# Fitting a nanobody to a D-alanyl carrier protein

An oily patch bordered by acids poses an awkward problem. A binder has to cover the hydrocarbon closely, yet any carboxylate it shields from water needs another partner. The D-alanyl carrier protein of Heyndrickxia ginsengihumi presented such a surface, mostly on helices, to a 122-residue nanobody. Every structure here, and every gain, loss or neutral result, is a computed estimate rather than a measurement.

The target: MEKQEVFNMLAEVCQDDVVVNEPDIDLFEHNLLDSFGIITLLVEIEGRFGISIPITEFTREEWNTPNQIARKLAERE

The starting nanobody: QVQLAESGGGLVQAGGSLRLSCAASGRLSSFYLAGWFRQAPGKERDFVAGITLRLDKTYYADSVKGRFTITRDNYKNTLYLQMDSLKPEDTAVYYCKGLSSSGRGSRFQFVWGQGTLVTVSS

Predicted complex (target, then binder):
Amino acid sequence: MEKQEVFNMLAEVCQDDVVVNEPDIDLFEHNLLDSFGIITLLVEIEGRFGISIPITEFTREEWNTPNQIARKLAERE
Amino acid sequence: QVQLAESGGGLVQAGGSLRLSCAASGRLSSFYLAGWFRQAPGKERDFVAGITLRLDKTYYADSVKGRFTITRDNYKNTLYLQMDSLKPEDTAVYYCKGLSSSGRGSRFQFVWGQGTLVTVSS
């Protein structure tokens, strides 16, 4: 998958294009992603990329920016 | 747009059970994700439980896991929250929330119900 596809998905889930324009923004600090948003994101990741991520592996310390999410997804391809 | 309406709240003794309902004005299955939140007095709304409507995968806050069960009925277009082993700290207004993918463009839409009060007495 391409980074841009991940960023576009995040913009849809977070309802804000800032995630495309500032790919190191902290999604939790800026209230772009909450618990319902995380579940939504995991559903979209599986639907778009075929990657299943248990919610317990989605940590705010390692999944907190668009760049980190893209890196984590690339590791699981 | 599909609307959500909660019912089933009330006063219950600690250790008791209660079932909340969330009726959709249209097809419940039009949501990707539906769930329950609660707001205790003076606090923000906290996640309680969620269900993915394509896969029926369920998610629970740690504080309710093992005591609460989320289910759905597609024929009645209704989401349920079965609450067992209730504690006074479960006292809150309970809200139903749905996530729809049917909006135009790249945006998801959230729909909230109006809330139903649950009071758990010791």
């Amino acid at each position: 998958m391409e980074k841009q596809e991940v960023f576009n998905m995040l913009a849809e889930v977070c309802q804000d294009d800032v995630v495309v324009n500032e790919p190191d923004i902290d999604l939790f600090e800026h209230n772009l992603l909450d618990s319902f948003g995380i579940i939504t994101l995991l559903v979209e990741i599986e639907g778009r990329f075929g990657i299943s991520i248990p919610i317990t592996e989605f940590t705010r310390e390692e999944w907190n920016t668009p760049n980190q999410i893209a890196r984590k997804l690339a590791e699981r391809e | 747009q599909v609307q959500l309406a909660e019912s089933g709240g009330g006063l219950v003794q600690a250790g008791g059970s209660l079932r909340l309902s969330c009726a959709a004005s249209g097809r419940l299955s039009s949501f990707y994700l539906a769930g329950w939140f609660r707001q205790a007095p003076g606090k923000e709304r906290d996640f309680v439980a969620g269900i993915t409507l394509r896969l029926d995968k369920t998610y629970y806050a740690d504080s309710v896991k093992g005591r609460f069960t989320i289910t759905r009925d597609n024929y009645k277009n209704t989401l349920y929250l079965q609450m067992d082993s209730l504690k006074p700290e479960d006292t809150a207004v309970y809200y139903c929330k749905g996530l729809s993918s049917s909006g135009r463009g790249s945006r998801f839409q959230f729909v909230w119900g109006q809330g139903t009060l649950v009071t758990v007495s010791s």

Residues are numbered sequentially along each chain, without an antibody numbering scheme. Each round edited the best design so far, called the parent, and was judged against it.

## Around the target's F36

Round 1 made the edit F110Y in CDR3, where the phenylalanine lay against the target's Q15 and F36. The change was predicted to be neutral, and the parent stayed. Tyrosine kept both contacts, and the binder's R107 gained a salt bridge to the target's D17. The ring apparently did the same job with or without a hydroxyl.

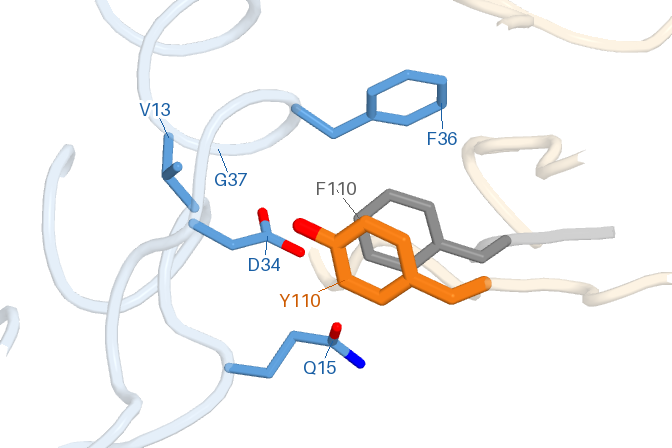
F110Y near the target's Q15 and F36, with the old side chain in gray, the new one in orange and target residues in blue. In every panel, a dashed line is a polar contact in that particular model; a bond that most other predictions lack is treated as absent in the text.

Round 2 tried L33K in CDR1, replacing a leucine that rested on the target's F36 and I39. The calculation strongly disfavored it, and it was dropped. No reliable bound arrangement emerged. A charged amine among these hydrophobic side chains would probably lose its water without finding a partner.

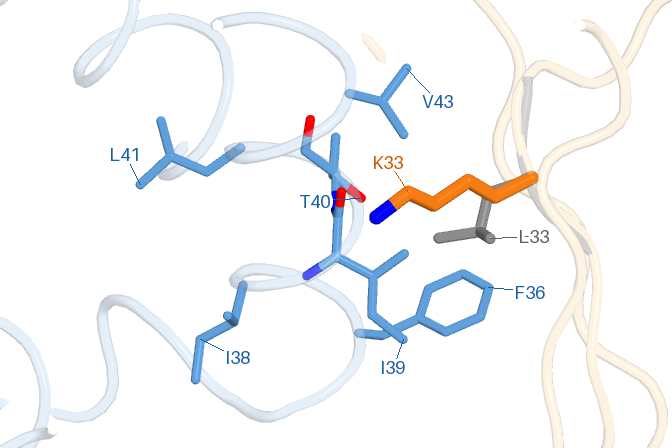
L33K, with the variant laid onto the earlier pose beside the target's F36, I39 and T40.

## CDR3 and the region around E12

In round 3, S101H replaced a CDR3 serine that had no consistent contact with the target. Predicted binding was stronger, and the variant became the parent. Histidine hydrogen-bonded to the target's E12, the binder's F108 gained a backbone-to-backbone hydrogen bond with that same residue, and the bridge from R107 to D17 appeared again. The longer polar side chain may have helped settle the loop against this acidic edge.

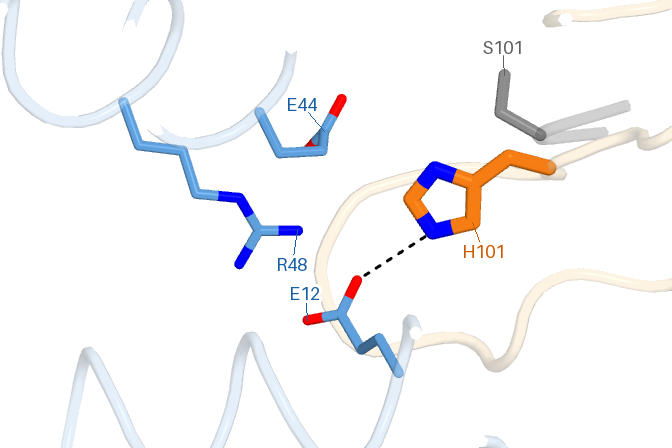
S101H with the target's E12, E44 and R48.

Round 4 combined G105L and F108Y, both in CDR3. The backbones of both old residues hydrogen-bonded to the target's E12, and the phenylalanine also touched the target's E12, V13, T40 and E44. The pair was predicted to be highly deleterious and was discarded. The model gave no trustworthy pose. Either a stiffer loop or a poorly placed hydroxyl could have been responsible, and this round could not separate them.

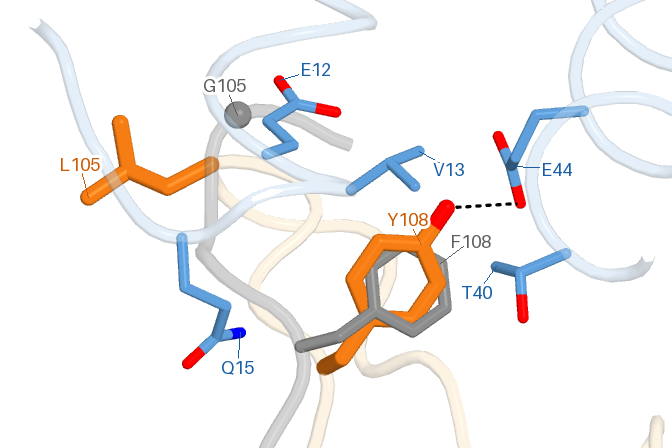
G105L and F108Y with the target's E12, V13, T40 and E44.

Round 5 tested F108L, exchanging that same ring over the target's V13 and its neighbors for a smaller, branched side chain. Predicted binding was weaker, so phenylalanine remained. Leucine kept a backbone hydrogen bond to E12 and touched E12, V13 and E44, but missed T40. The binder's Y32 also left T40 as its L33 moved in, and H101 lost its bond to E12. With these neighbors, leucine seemed to fit the surface less well.

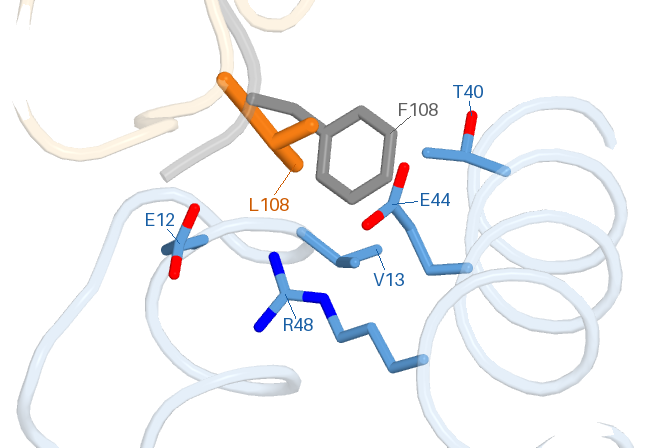
F108L, with the old binder laid onto the new pose near the target's E12, V13, T40 and E44.

Round 6 introduced G103P at a CDR3 glycine that only grazed the target's E12. It was heavily disfavored by the calculation and set aside. Proline found no lasting contact, while the binder's H101 let go of E12 and its Y32 of T40. Proline restricts the backbone and has no amide hydrogen, so it likely forced the loop into a less suitable shape.

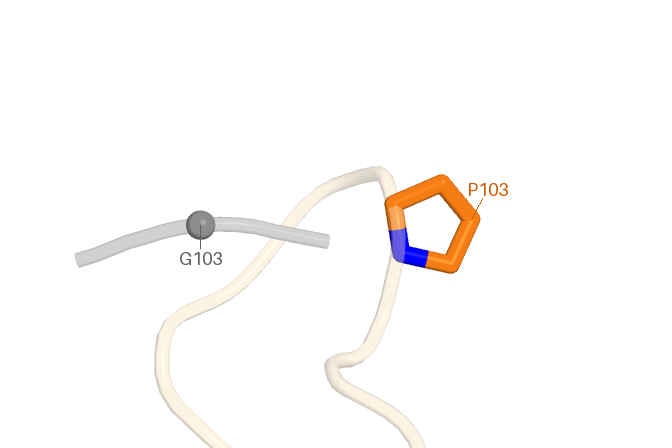
G103P, with the old binder laid onto the new pose and no target residue close enough to draw.

Round 7 made G105N, at the glycine whose backbone bonded to the target's E12. The edit was predicted to be deleterious, and glycine stayed. Asparagine held no steady contact, and although the binder's S106 now touched E12, its R107 lost a hydrogen bond to the backbone of the target's Q15. The turn may have depended on glycine's flexibility or small size, which would also fit round 4.

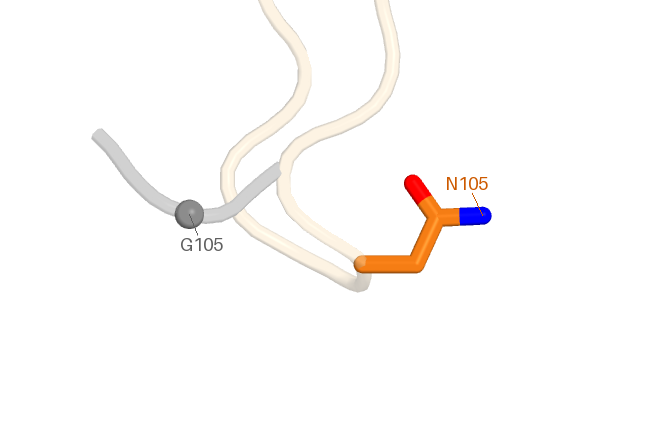
G105N, with the old binder laid onto the new pose and no target residue near enough to show.

## The helix face from F36 to E46

Round 8 paired Y32L in CDR1 with L99A in CDR3. The tyrosine had lain across the target's T40, V43 and E44, hydrogen-bonding to E44 and the backbone of T40, and the leucine had touched T40. Together the edits were predicted to be beneficial, and both entered the parent. L32 only brushed E44, but A99 met the target's F36, and the binder's L33 and F110 picked up T40 and F36, respectively. Removing bulk may have let the hydrophobic surfaces sit together better, even at the cost of hydrogen bonds. Neither edit was tested alone, so neither could claim the gain.

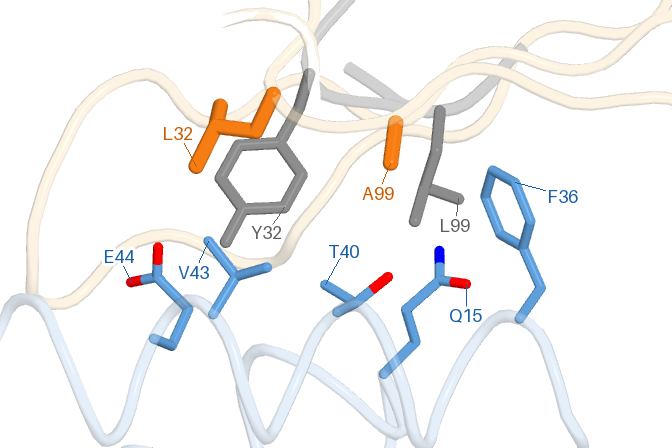
Y32L and L99A with the target's F36, T40, V43 and E44.

Round 9 turned to CDR2 with T52R, where threonine made glancing contact with the target's I39 and V43. Predicted binding was much weaker, and the edit was rejected. Arginine touched V43 and formed a salt bridge with the target's E46, but the binder's framework residue F47 came off I39. The long side chain probably disturbed hydrophobic packing worth more than the new ion pair.

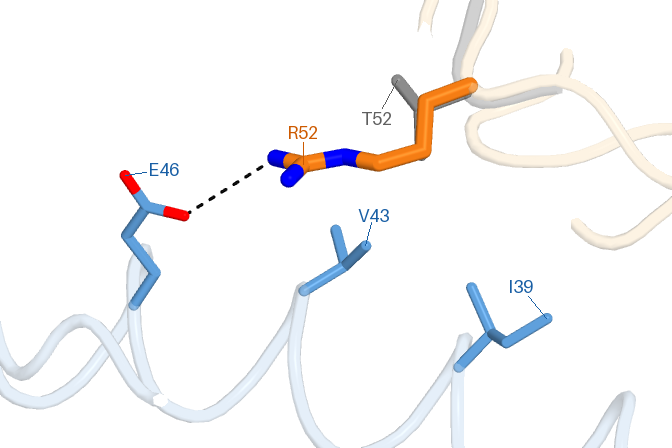
T52R with the target's I39, V43 and E46.

Round 10 made L33V, shortening the CDR1 leucine that now covered the target's F36, I39 and T40. The calculation favored it, and it was carried forward. Valine touched the same residues, so the contacts did not explain the gain. Set beside the lysine result, it suggested a preference for a compact, nonpolar side chain.

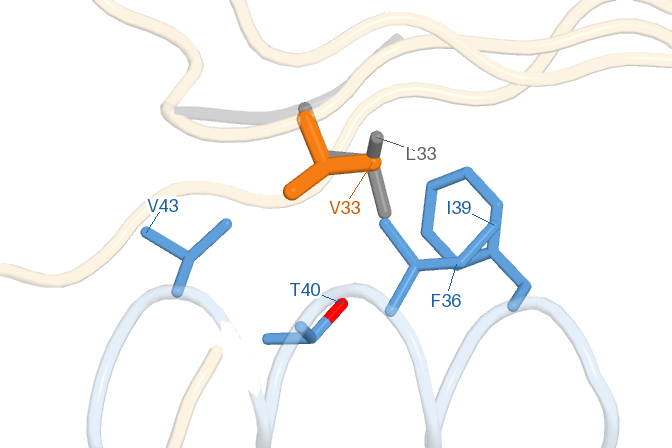
L33V with the target's F36, I39, T40 and V43.

## The surface spanning V13, Q15 and F36

In round 11, K97T replaced a lysine at the base of CDR3 that leaned on the target's F36. The effect was predicted to be strongly deleterious, so lysine was kept. Threonine still touched F36, while the binder's H101 switched its hydrogen bond from the target's E12 to E44. Lysine's long hydrocarbon stem may have covered the ring better, and its charge may have suited this acidic protein.

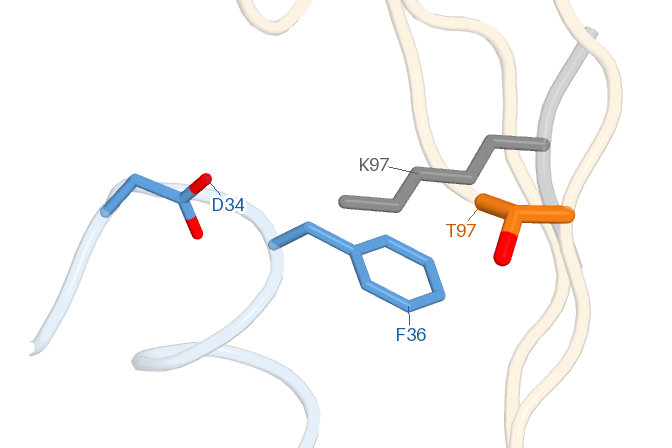
K97T with the target's D34 and F36.

Round 12 tried F108Y alone. In this parent, the phenylalanine touched the target's E12, V13, T40 and E44, with backbone hydrogen bonds to E12 and Q15. Predicted binding fell sharply, and the parent stood. Tyrosine kept the packing and added a hydrogen bond to E44, but both it and the binder's G105 lost their backbone bonds to E12. Accommodating the hydroxyl plausibly pulled the loop out of register.

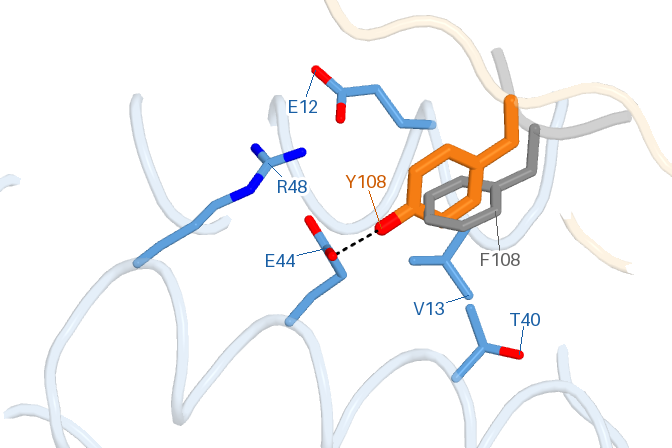
F108Y with the target's E12, V13, T40 and E44.

Round 13 made F110H, at the ring lying against the target's Q15 and F36. The calculation disfavored this edit, and it went no further. Histidine touched and hydrogen-bonded to Q15 but lost F36, and the binder's H101 again traded E12 for E44. Since tyrosine had been tolerated, the position seemed to need a larger, more hydrophobic ring than histidine's.

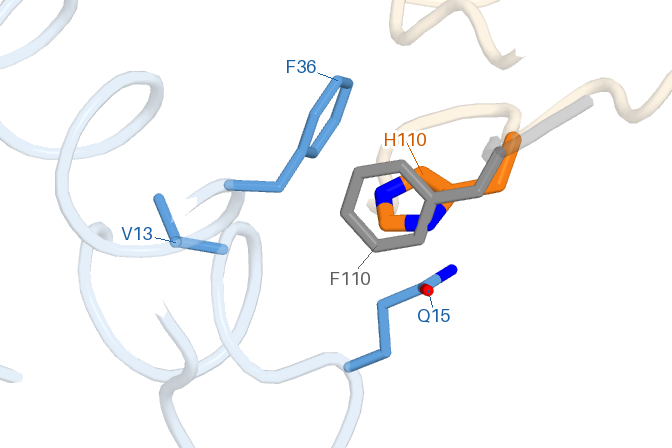
F110H with the target's V13, Q15 and F36.

Round 14 tested K97V, another replacement for the lysine on the target's F36. Predicted binding was weaker, and lysine again remained. Valine kept the F36 contact and the binder's L32 gained one with the target's E44, which did not account for the decline. Valine and threonine are both short, branched and uncharged, so lysine's reach or charge probably mattered.

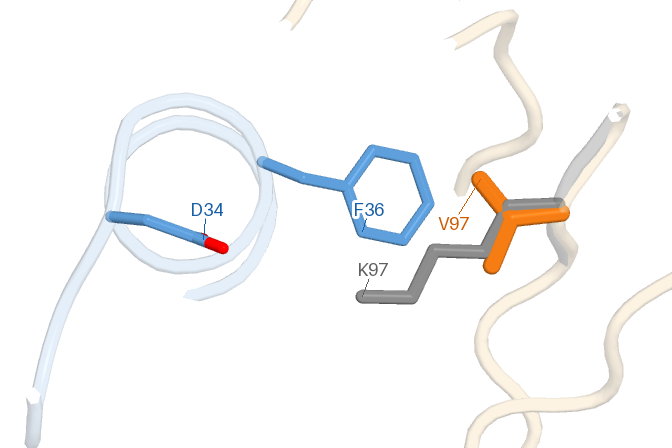
K97V with the target's D34 and F36.

Round 15 revisited F108L, in a parent that had acquired L32, V33 and A99 since round 5. The ring still lay on the target's E12, V13, T40 and E44. This time the edit was predicted to be beneficial, and it was adopted. Leucine made backbone hydrogen bonds to E12 and Q15 and touched E12, V13 and T40, leaving E44. The binder's V33 reached the target's V43, its R54 formed a salt bridge with E46, and its R107 settled against E12. H101 lost its bond to E12, as in round 5, so that loss alone could not have decided the outcome. The trimmed neighbors likely allowed a fit that had been unavailable to leucine before.

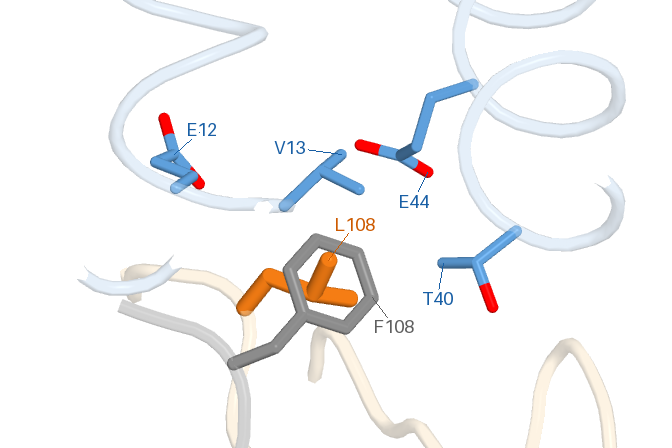
F108L with the target's E12, V13, T40 and E44.

Round 16 placed G35R at the end of CDR1, where glycine lay just within reach of the target's F36. The calculation strongly disfavored it, and it was discarded. No credible pose was found. The missing side chain had probably left room for F36, which a large, charged arginine would crowd.

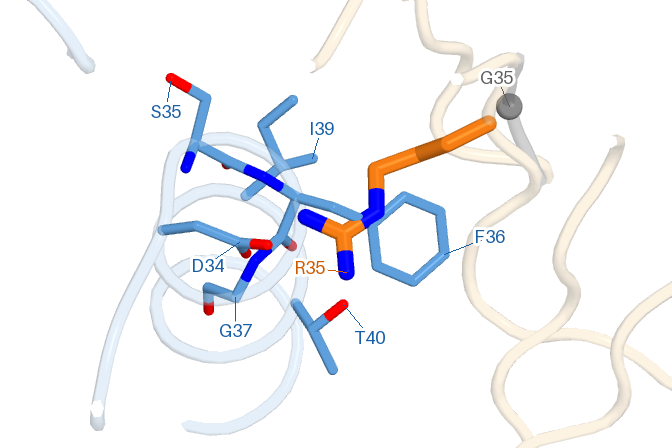
G35R, with the variant laid onto the earlier pose near the target's D34, S35, F36 and I39.

## The assembled interface

The best design came from round 15 and carried Y32L, L33V, L99A, S101H and F108L. Its predicted binding was much stronger than that of the starting nanobody, and its interface was modelled with confidence.

Its sequence: QVQLAESGGGLVQAGGSLRLSCAASGRLSSFLVAGWFRQAPGKERDFVAGITLRLDKTYYADSVKGRFTITRDNYKNTLYLQMDSLKPEDTAVYYCKGASHSGRGSRLQFVWGQGTLVTVSS

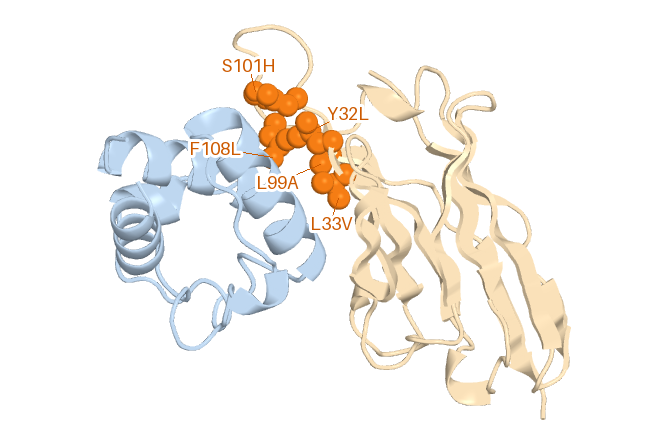
The final complex, with the target in pale blue, the binder in pale orange and the side chains that differ from the start as orange spheres.

## What this target wants

The predictions favored a close, largely hydrophobic enclosure of the target's F36, formed by the binder's V33, F37, F47, K97, A99 and F110. They preferred a compact nonpolar residue at binder position 33, lysine over short branched residues at 97, and phenylalanine or tyrosine at 110. The binder's F47 and Y59 extended this cover over the target's I39, and its small T52 met V43.

Near the target's E12 and V13, the calculation favored a hydrocarbon side chain at binder position 108, with backbone hydrogen bonds to E12 and Q15. Leucine was preferred there only after positions 32, 33 and 99 had become smaller. Histidine was favored at 101, although its hydrogen bond did not persist. At the rim, the binder's R54 and R107 paired with the target's E46 and D17.

The predictions argued against long, charged side chains at binder positions 33, 35 and 52, against tyrosine at 108, and against replacing the loop glycines at 103 and 105. A new hydrogen bond or salt bridge was not favored when it came at the expense of hydrophobic packing or the loop's backbone contacts.